# Designing a minibinder for a CGNR zinc finger protein

The target, a zinc finger CGNR domain-containing protein from Actinomycetota: MRTSQSAPGRLEVVREFVNTRDIEEDTDELANVAGATAWLRSSEVAGKGKLEVTDAGRRRLISFREALRELLLAGNRGEPLPEEALAELNQRSAGVELGLRFDTEGAKLYSACEGTDGAVAELLTIVAAAMRDGNWQRLKACPAEDCQWAFYDRSRNRSATWCQMGECGNRSKARAFRARRRRLSGGD

The starting binder, 68 residues long: SLDELFDQVEAQIERLDDAVDSGDSITLTLSAAGVTITIEYDAEEDDDGNAAMDRIWDALEELYDLEQ

Predicted structure:
């Protein structure tokens, strides 16, 4: 059902990272070390080498993920980027050392960090690139409190609000309608 | 009744969703209390359907008020 509103190129892995927490289904792929390891391996953000995931690293991944979600929510609302979320990104980036690597595809930034810190470093480079090229503006989180799914807004006017209009959008409107009627009838 | 209005909204949102996917402009309708409200979805002006969706829900609220 959650058919893809995929982001272009490498930004898609950031969308998938945020969506490791599915609030609607109440699941979290990063809920334990085994799950986090499986996700990092399948996503390839930590590379194909040795991957050691500690519980502390997993918890840092989760904190980073939720900071990204907050940025995507604020962006969808047209609000300034939240200071607490930016502080989390800056804290994660402070331990990252980046080098240049040249190959047949050109130059690429890389980090010598391994494990979860390496994954965070890779994700940070992707986010930074998207912020510079303008694609970050289109990566949003659904404003429905029981959803908050990350999606890429492909609309011409960058006006998409909901991850799925017919489901989350409609449900949010129904909830708002009922709330207004409670107030009119003497409500809570 | 509100249940009938919600059923109409769900049906029209499904039509809107299909129209957004196909890029077709369509006409949507809601009816209650002998009144019909018509909403035009213009695919050229509203490429994700948000404006039409807002108008559908505005129409529901107007028709519900008429039933009161």

The site comprises a target loop, Ser155 to Trp162, and a helical stretch, Met165 to Arg181. The binder lays its second helix along this stretch, with its first helix alongside, and the loop before its second helix meets the target loop. Residues numbered 155 and above are the target's; lower numbers are the binder's unless marked otherwise.

Nothing here is measured: both structures and outcomes are computational predictions. Each design is made from, and compared with, the best one so far, called the template.

## Around target Phe177

Q: What happens on changing phenylalanine 6 to tyrosine, in the first helix, and glutamate 45 to lysine, in the loop?

A: The design scores level with the template, which stays. Phe6 rests against Phe177 and Arg178, whereas Tyr6 keeps only Phe177. Residue 45 just grazes the target loop with either charge.

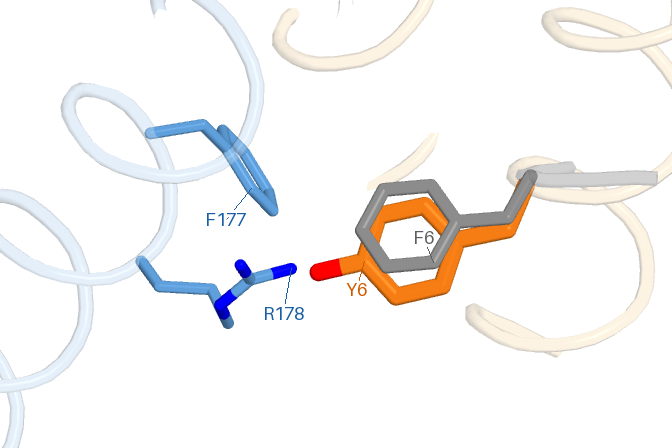
Phenylalanine 6 to tyrosine beside Phe177 and Arg178, with the old side chain gray, the new one orange and target residues blue. Throughout, dashed lines are the polar contacts of just the one model drawn; the text goes by what most predictions agree on, which may be fewer bonds.

Q: What about tryptophan 57 to tyrosine, midway along the second helix?

A: The predicted outcome is about the same, so Trp57 remains. The smaller ring preserves the hydrogen bond to Asn170 and the packing against Lys173, Ala174 and Phe177, giving up its packing against Asn170.

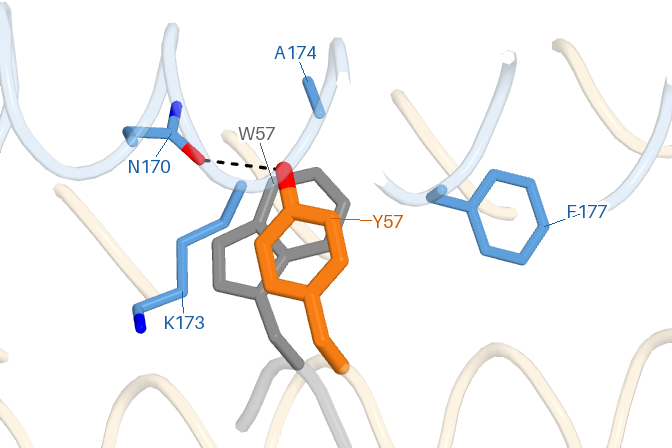
Tryptophan 57 to tyrosine, with Asn170, Lys173, Ala174 and Phe177.

Q: One turn further on, how does glutamate 61 to tyrosine fare?

A: It is expected to hurt. Tyr61 lies against Phe177 and Arg180, but a neutral ring cannot replace glutamate's salt bridges to Arg180 and Arg181. Binder Asp65 also loses its bridge to Arg181, so weaker charge pairing is the likely cost.

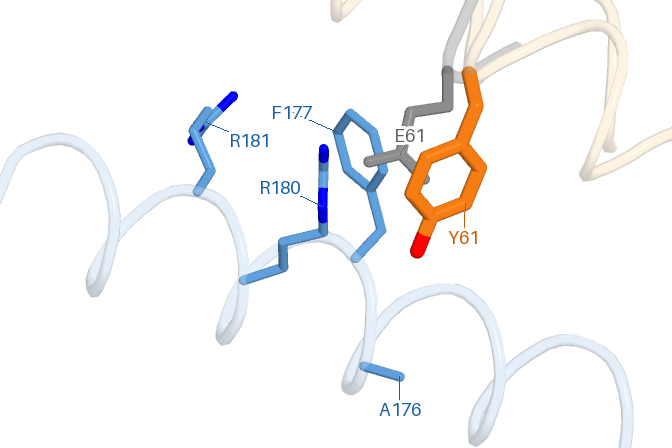
Glutamate 61 to tyrosine, near Phe177, Arg180 and Arg181.

Q: Suppose we change tryptophan 57 to glutamate?

A: The design scores far below the template, and no reliable bound arrangement emerges. Presumably a short, charged side chain cannot cover the surface that the ring spans from Asn170 to Phe177.

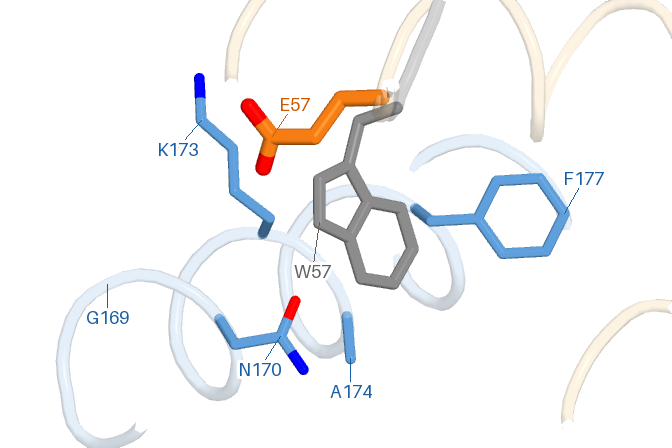
Tryptophan 57 to glutamate, overlaid on the template's pose, with Asn170, Lys173, Ala174 and Phe177.

## The target loop, Met165 and the helix beyond

Q: What does valine 20 to tryptophan do in the first helix?

A: It is computed to be neutral and is not kept. Val20 hardly reaches Met165, while Trp20 settles against both Met165 and Ala160. Binder Asp48 and Asn50 lose hydrogen bonds to the target loop, however, which may cancel the gain.

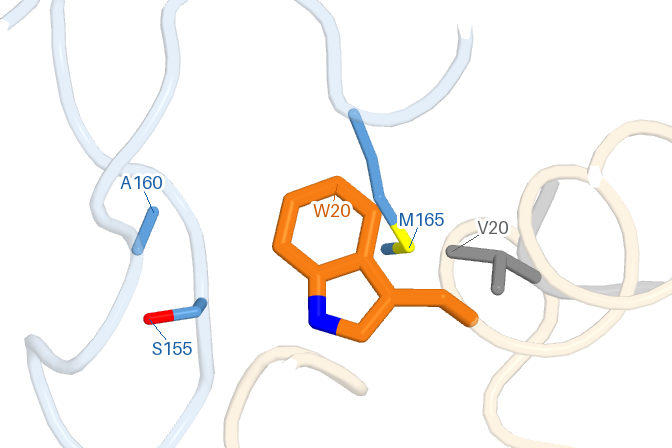
Valine 20 to tryptophan, with Ser155, Ala160 and Met165.

Q: And asparagine 50 to tryptophan, early in the second helix?

A: This is predicted to diminish binding. Hydrogen bonds to Thr161 and the Ser159 backbone give way to packing against Trp162, Met165 and Gly169. The added nonpolar contact apparently does not repay the loss of a polar partner for the loop.

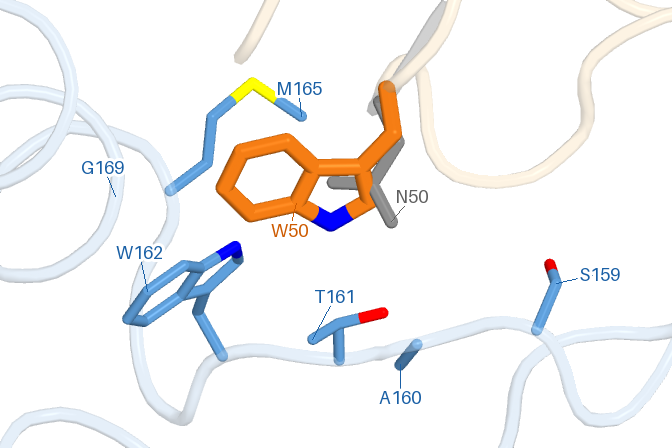
Asparagine 50 to tryptophan, among Ser159, Thr161, Trp162, Met165 and Gly169.

Q: Back in the first helix, what follows from phenylalanine 6 to isoleucine?

A: The design underperforms in silico. Ile6 loses Phe177 and only brushes Arg178. Since the earlier design with tyrosine holds level, this position seems to need the reach of an aromatic ring, beyond simple hydrophobicity.

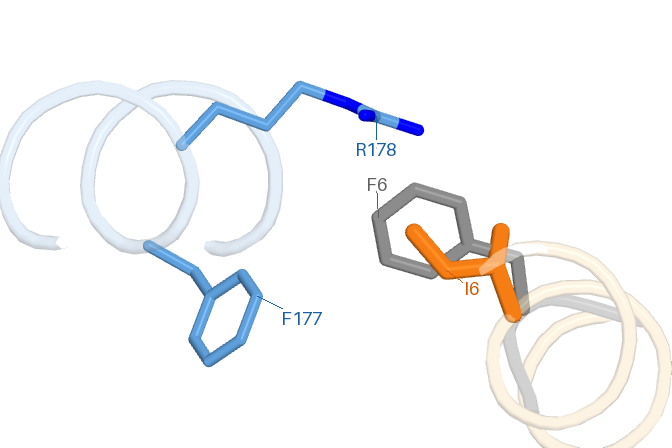
Phenylalanine 6 to isoleucine, opposite Phe177 and Arg178.

Q: At the start of the second helix, what comes of glycine 49 to glutamate?

A: It is predicted to boost binding, and this design becomes the template. Gly49 scarcely meets Met165. Glu49 fits against Ala160, Thr161, Trp162 and Met165, hydrogen-bonds to the backbone of Thr161 and Trp162, and pairs its own backbone with that of Ser159. Carboxylates are good acceptors for backbone NH groups, which plausibly outweighs the contacts that binder Glu44 and Asp47 lose with Arg156. A salt bridge to target Arg2 also appears, but does not persist in later templates.

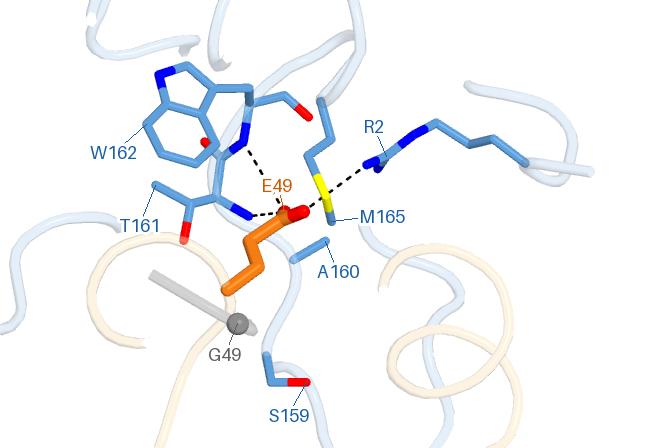
Glycine 49 to glutamate, the old binder overlaid on the new pose, with target Arg2, Ser159 to Trp162, and Met165.

Q: What if we now change glutamate 49 to glycine and, further along the helix, aspartate 54 to asparagine?

A: The pair is computed to be unfavorable. Residue 49 lets go of the target loop, and the salt bridge from Asp54 to Lys173 becomes a hydrogen bond. The reversion could account for the drop, so the effect of Asn54 alone is unknown.

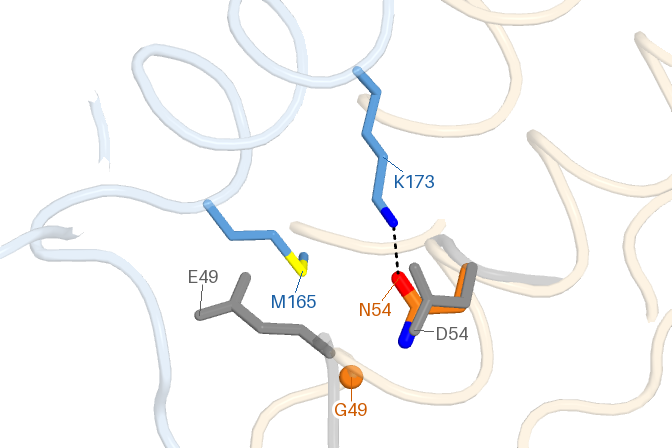
Glutamate 49 to glycine and aspartate 54 to asparagine, the old binder overlaid on the new pose, with Met165 and Lys173.

## The target helix face and the loop edge

Q: With Glu49 in place, how does tryptophan 57 to tyrosine fare?

A: It scores above the template and is carried forward. Tyr57 again bonds to Asn170 and covers Lys173, Ala174 and Phe177, and this time binder Phe6 gains contact with Ala174. The smaller ring may leave it room, though the contacts do not fully explain why a previously neutral substitution now helps.

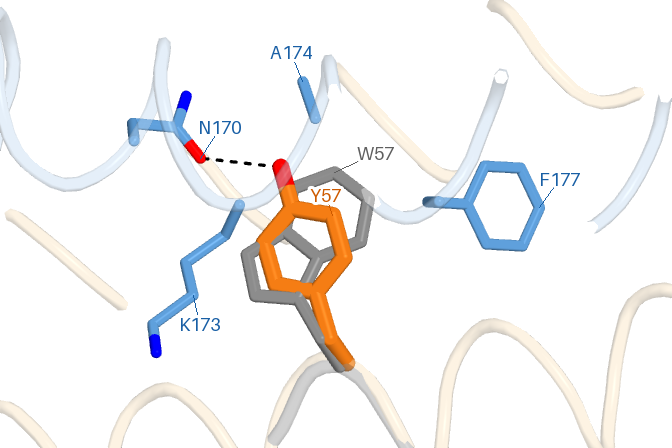
Tryptophan 57 to tyrosine, facing Asn170, Lys173, Ala174 and Phe177.

Q: What about aspartate 21 to tyrosine, at the end of the first helix, together with glutamate 49 to glycine?

A: Together they are expected to hurt. Asp21 skims target Gln5, Ser155 and Arg156, while Tyr21 finds no lasting partner. Gly49 again gives up the bonds to the loop, and binder Ile13 and Asp17 lose Met165. Removing glutamate is the likelier cause, although this design does not separate the two.

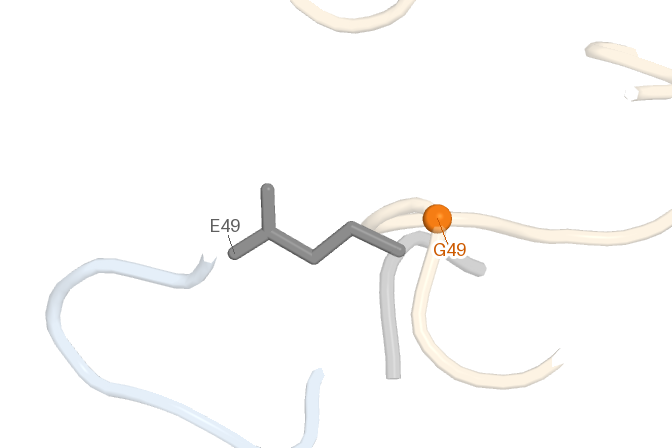
Glutamate 49 to glycine, the old binder overlaid on the new pose, with no target residue near enough to draw.

Q: How does the second helix take tyrosine 57 to glutamate plus glutamate 61 to methionine?

A: The design underperforms severely in silico, with no dependable placement on the target. It removes both the central ring and the charge that pairs with Arg180 and Arg181. Glu57 is very damaging alone in an earlier template, so Met61 cannot be judged here.

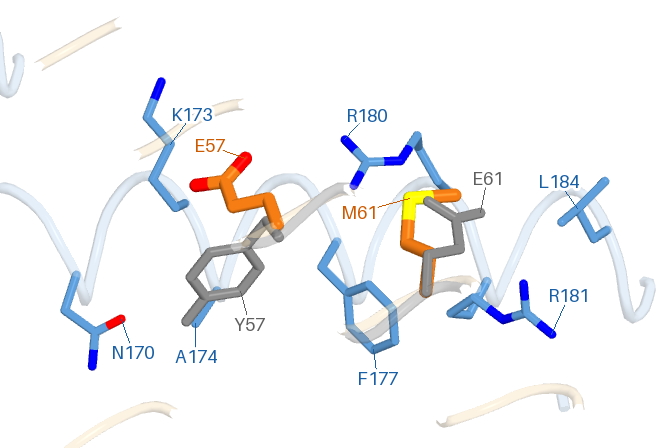
Tyrosine 57 to glutamate and glutamate 61 to methionine, overlaid on the template's pose, with Asn170, Lys173, Phe177, Arg180 and Arg181.

Q: What does aspartate 21 to glycine do?

A: It makes little predicted difference, and the template stands. Gly21 trades aspartate's glancing contacts for a hydrogen bond between its backbone and that of Arg156. A new bond does not guarantee a better design.

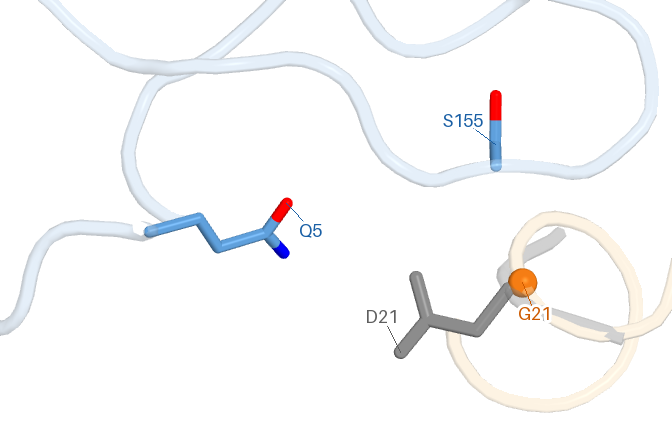
Aspartate 21 to glycine, near target Gln5 and Ser155.

## Around target Gly169 and out to either side

Q: In the second helix, what is the effect of methionine 53 to phenylalanine?

A: It scores below the template. Phe53 keeps methionine's contacts with Met165, Gly169, Asn170 and Lys173 and adds Trp162. Binder Asn50 gains bonds to the loop, but Asp17 loses Met165, and Tyr41 and Ala43 lose hydrogen bonds to Ser159 and Asn157, respectively. The rigid, bulky ring may shift how the binder sits.

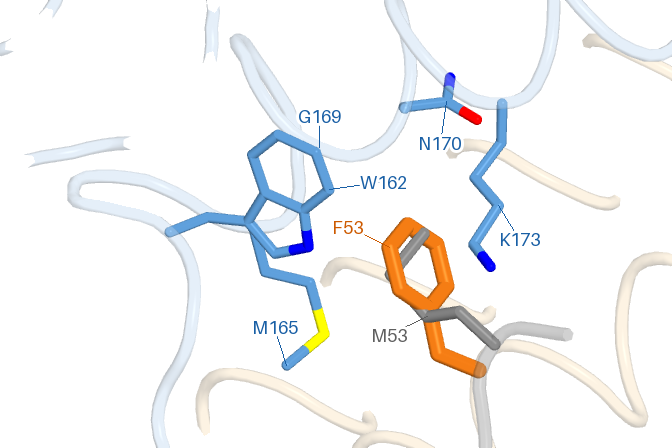
Methionine 53 to phenylalanine, among Trp162, Met165, Gly169, Asn170 and Lys173.

Q: What of glutamate 10 to aspartate, in the first helix, with aspartate 65 to tyrosine, late in the second?

A: The combination is predicted to diminish binding. Asp10 hydrogen-bonds to Asn170, which Glu10 only grazes. Tyr65, however, has no stable contact, and Arg181 loses its salt bridges to both residue 65 and Glu61. That loss probably dominates, but neither substitution is tested alone.

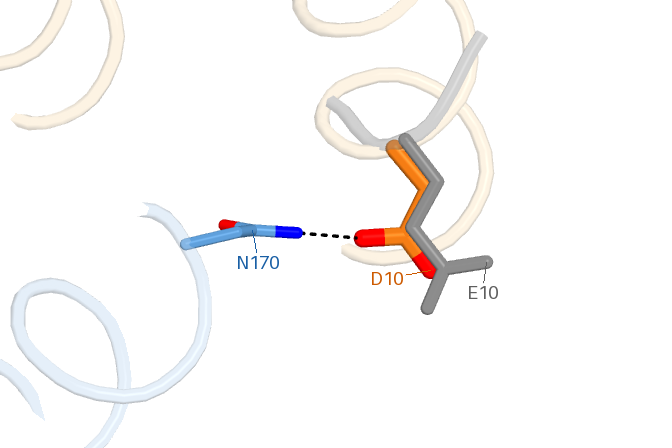
Glutamate 10 to aspartate, beside Asn170.

Q: What happens with glutamate 49 to glutamine?

A: It is computed to be unfavorable. Gln49 keeps the hydrogen bonds to the loop backbone and the packing, except against Thr161, so the contacts explain little. One inference is that a neutral amide holds backbone NH groups less firmly than a carboxylate; a negative charge also suits the start of a helix.

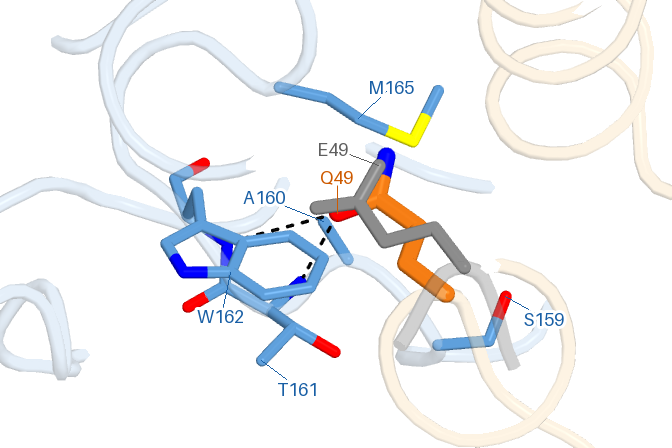
Glutamate 49 to glutamine, with Ser159 to Trp162 and Met165.

Q: And aspartate 21 to glycine combined with methionine 53 to leucine?

A: This design outperforms the template in silico and replaces it. Gly21 again bonds to the Arg156 backbone, while Leu53 keeps Gly169 and Lys173 but no longer rests against Met165 or Asn170. Since Gly21 alone is neutral, the gain seems to need leucine, by itself or with glycine. The contacts do not show why; perhaps a compact, less flexible side chain fits better over Gly169.

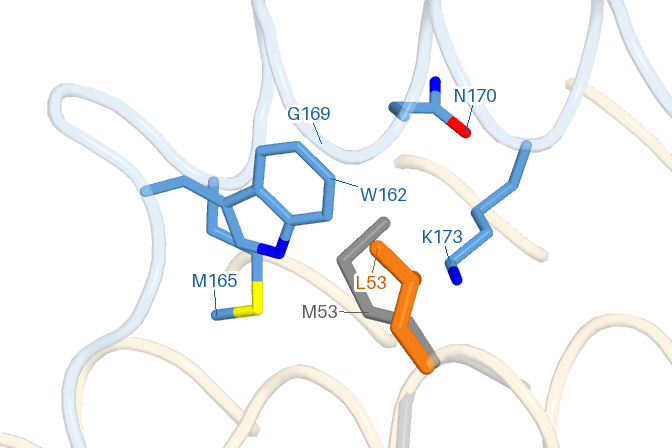
Methionine 53 to leucine, among Trp162, Met165, Gly169, Asn170 and Lys173.

Q: Next door, what does aspartate 54 to proline do?

A: It is expected to hurt greatly, and no trustworthy complex is predicted. Proline cannot form aspartate's salt bridge to Lys173. It also lacks a backbone NH, so it probably distorts the helix that carries most of the interface.

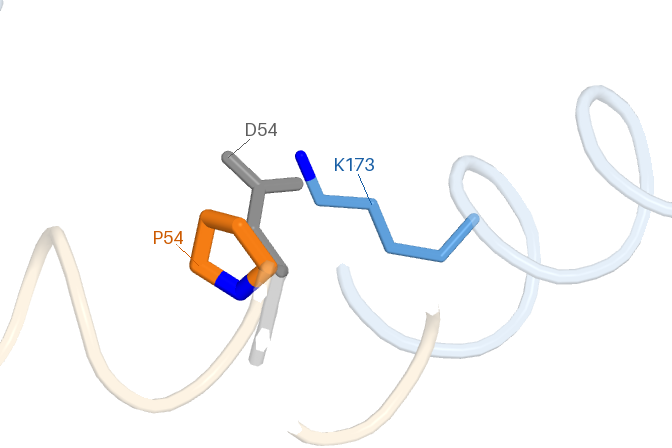
Aspartate 54 to proline, overlaid on the template's pose, with Lys173.

## The whole interface

The best design overall carries glycine 49 to glutamate, tryptophan 57 to tyrosine, aspartate 21 to glycine and methionine 53 to leucine. It scores far above the starting binder, and its interface is predicted with confidence.

Its sequence: SLDELFDQVEAQIERLDDAVGSGDSITLTLSAAGVTITIEYDAEEDDDENAALDRIYDALEELYDLEQ

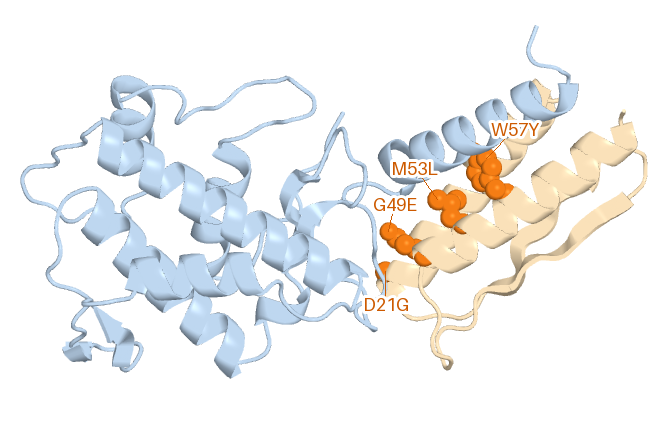
The final complex, with the target pale blue, the binder pale orange and side chains that differ from the start as orange spheres.

The predictions favor a binder whose second helix holds both parts of the site. At the target loop, they prefer glutamate at position 49, bonded to the backbone of Thr161 and Trp162, over glycine or glutamine, and polar asparagine over tryptophan at 50. Above Gly169, they favor a moderately sized aliphatic residue at 53, with leucine best when accompanied by Gly21.

Along the target helix, they favor aromatic rings at 6 and 57, with tyrosine preferred at 57 once Glu49 is present. Binder Leu2, Leu60 and Tyr64 complete the packing around Phe177, though they are not varied. Acidic residues at 54, 61 and 65 match Lys173, Arg180 and Arg181; every design that removes one scores lower, with the cleanest evidence at 61.

The predictions argue against glutamate at 57, isoleucine at 6, bulky rings at 50 or 53, and proline within the second helix.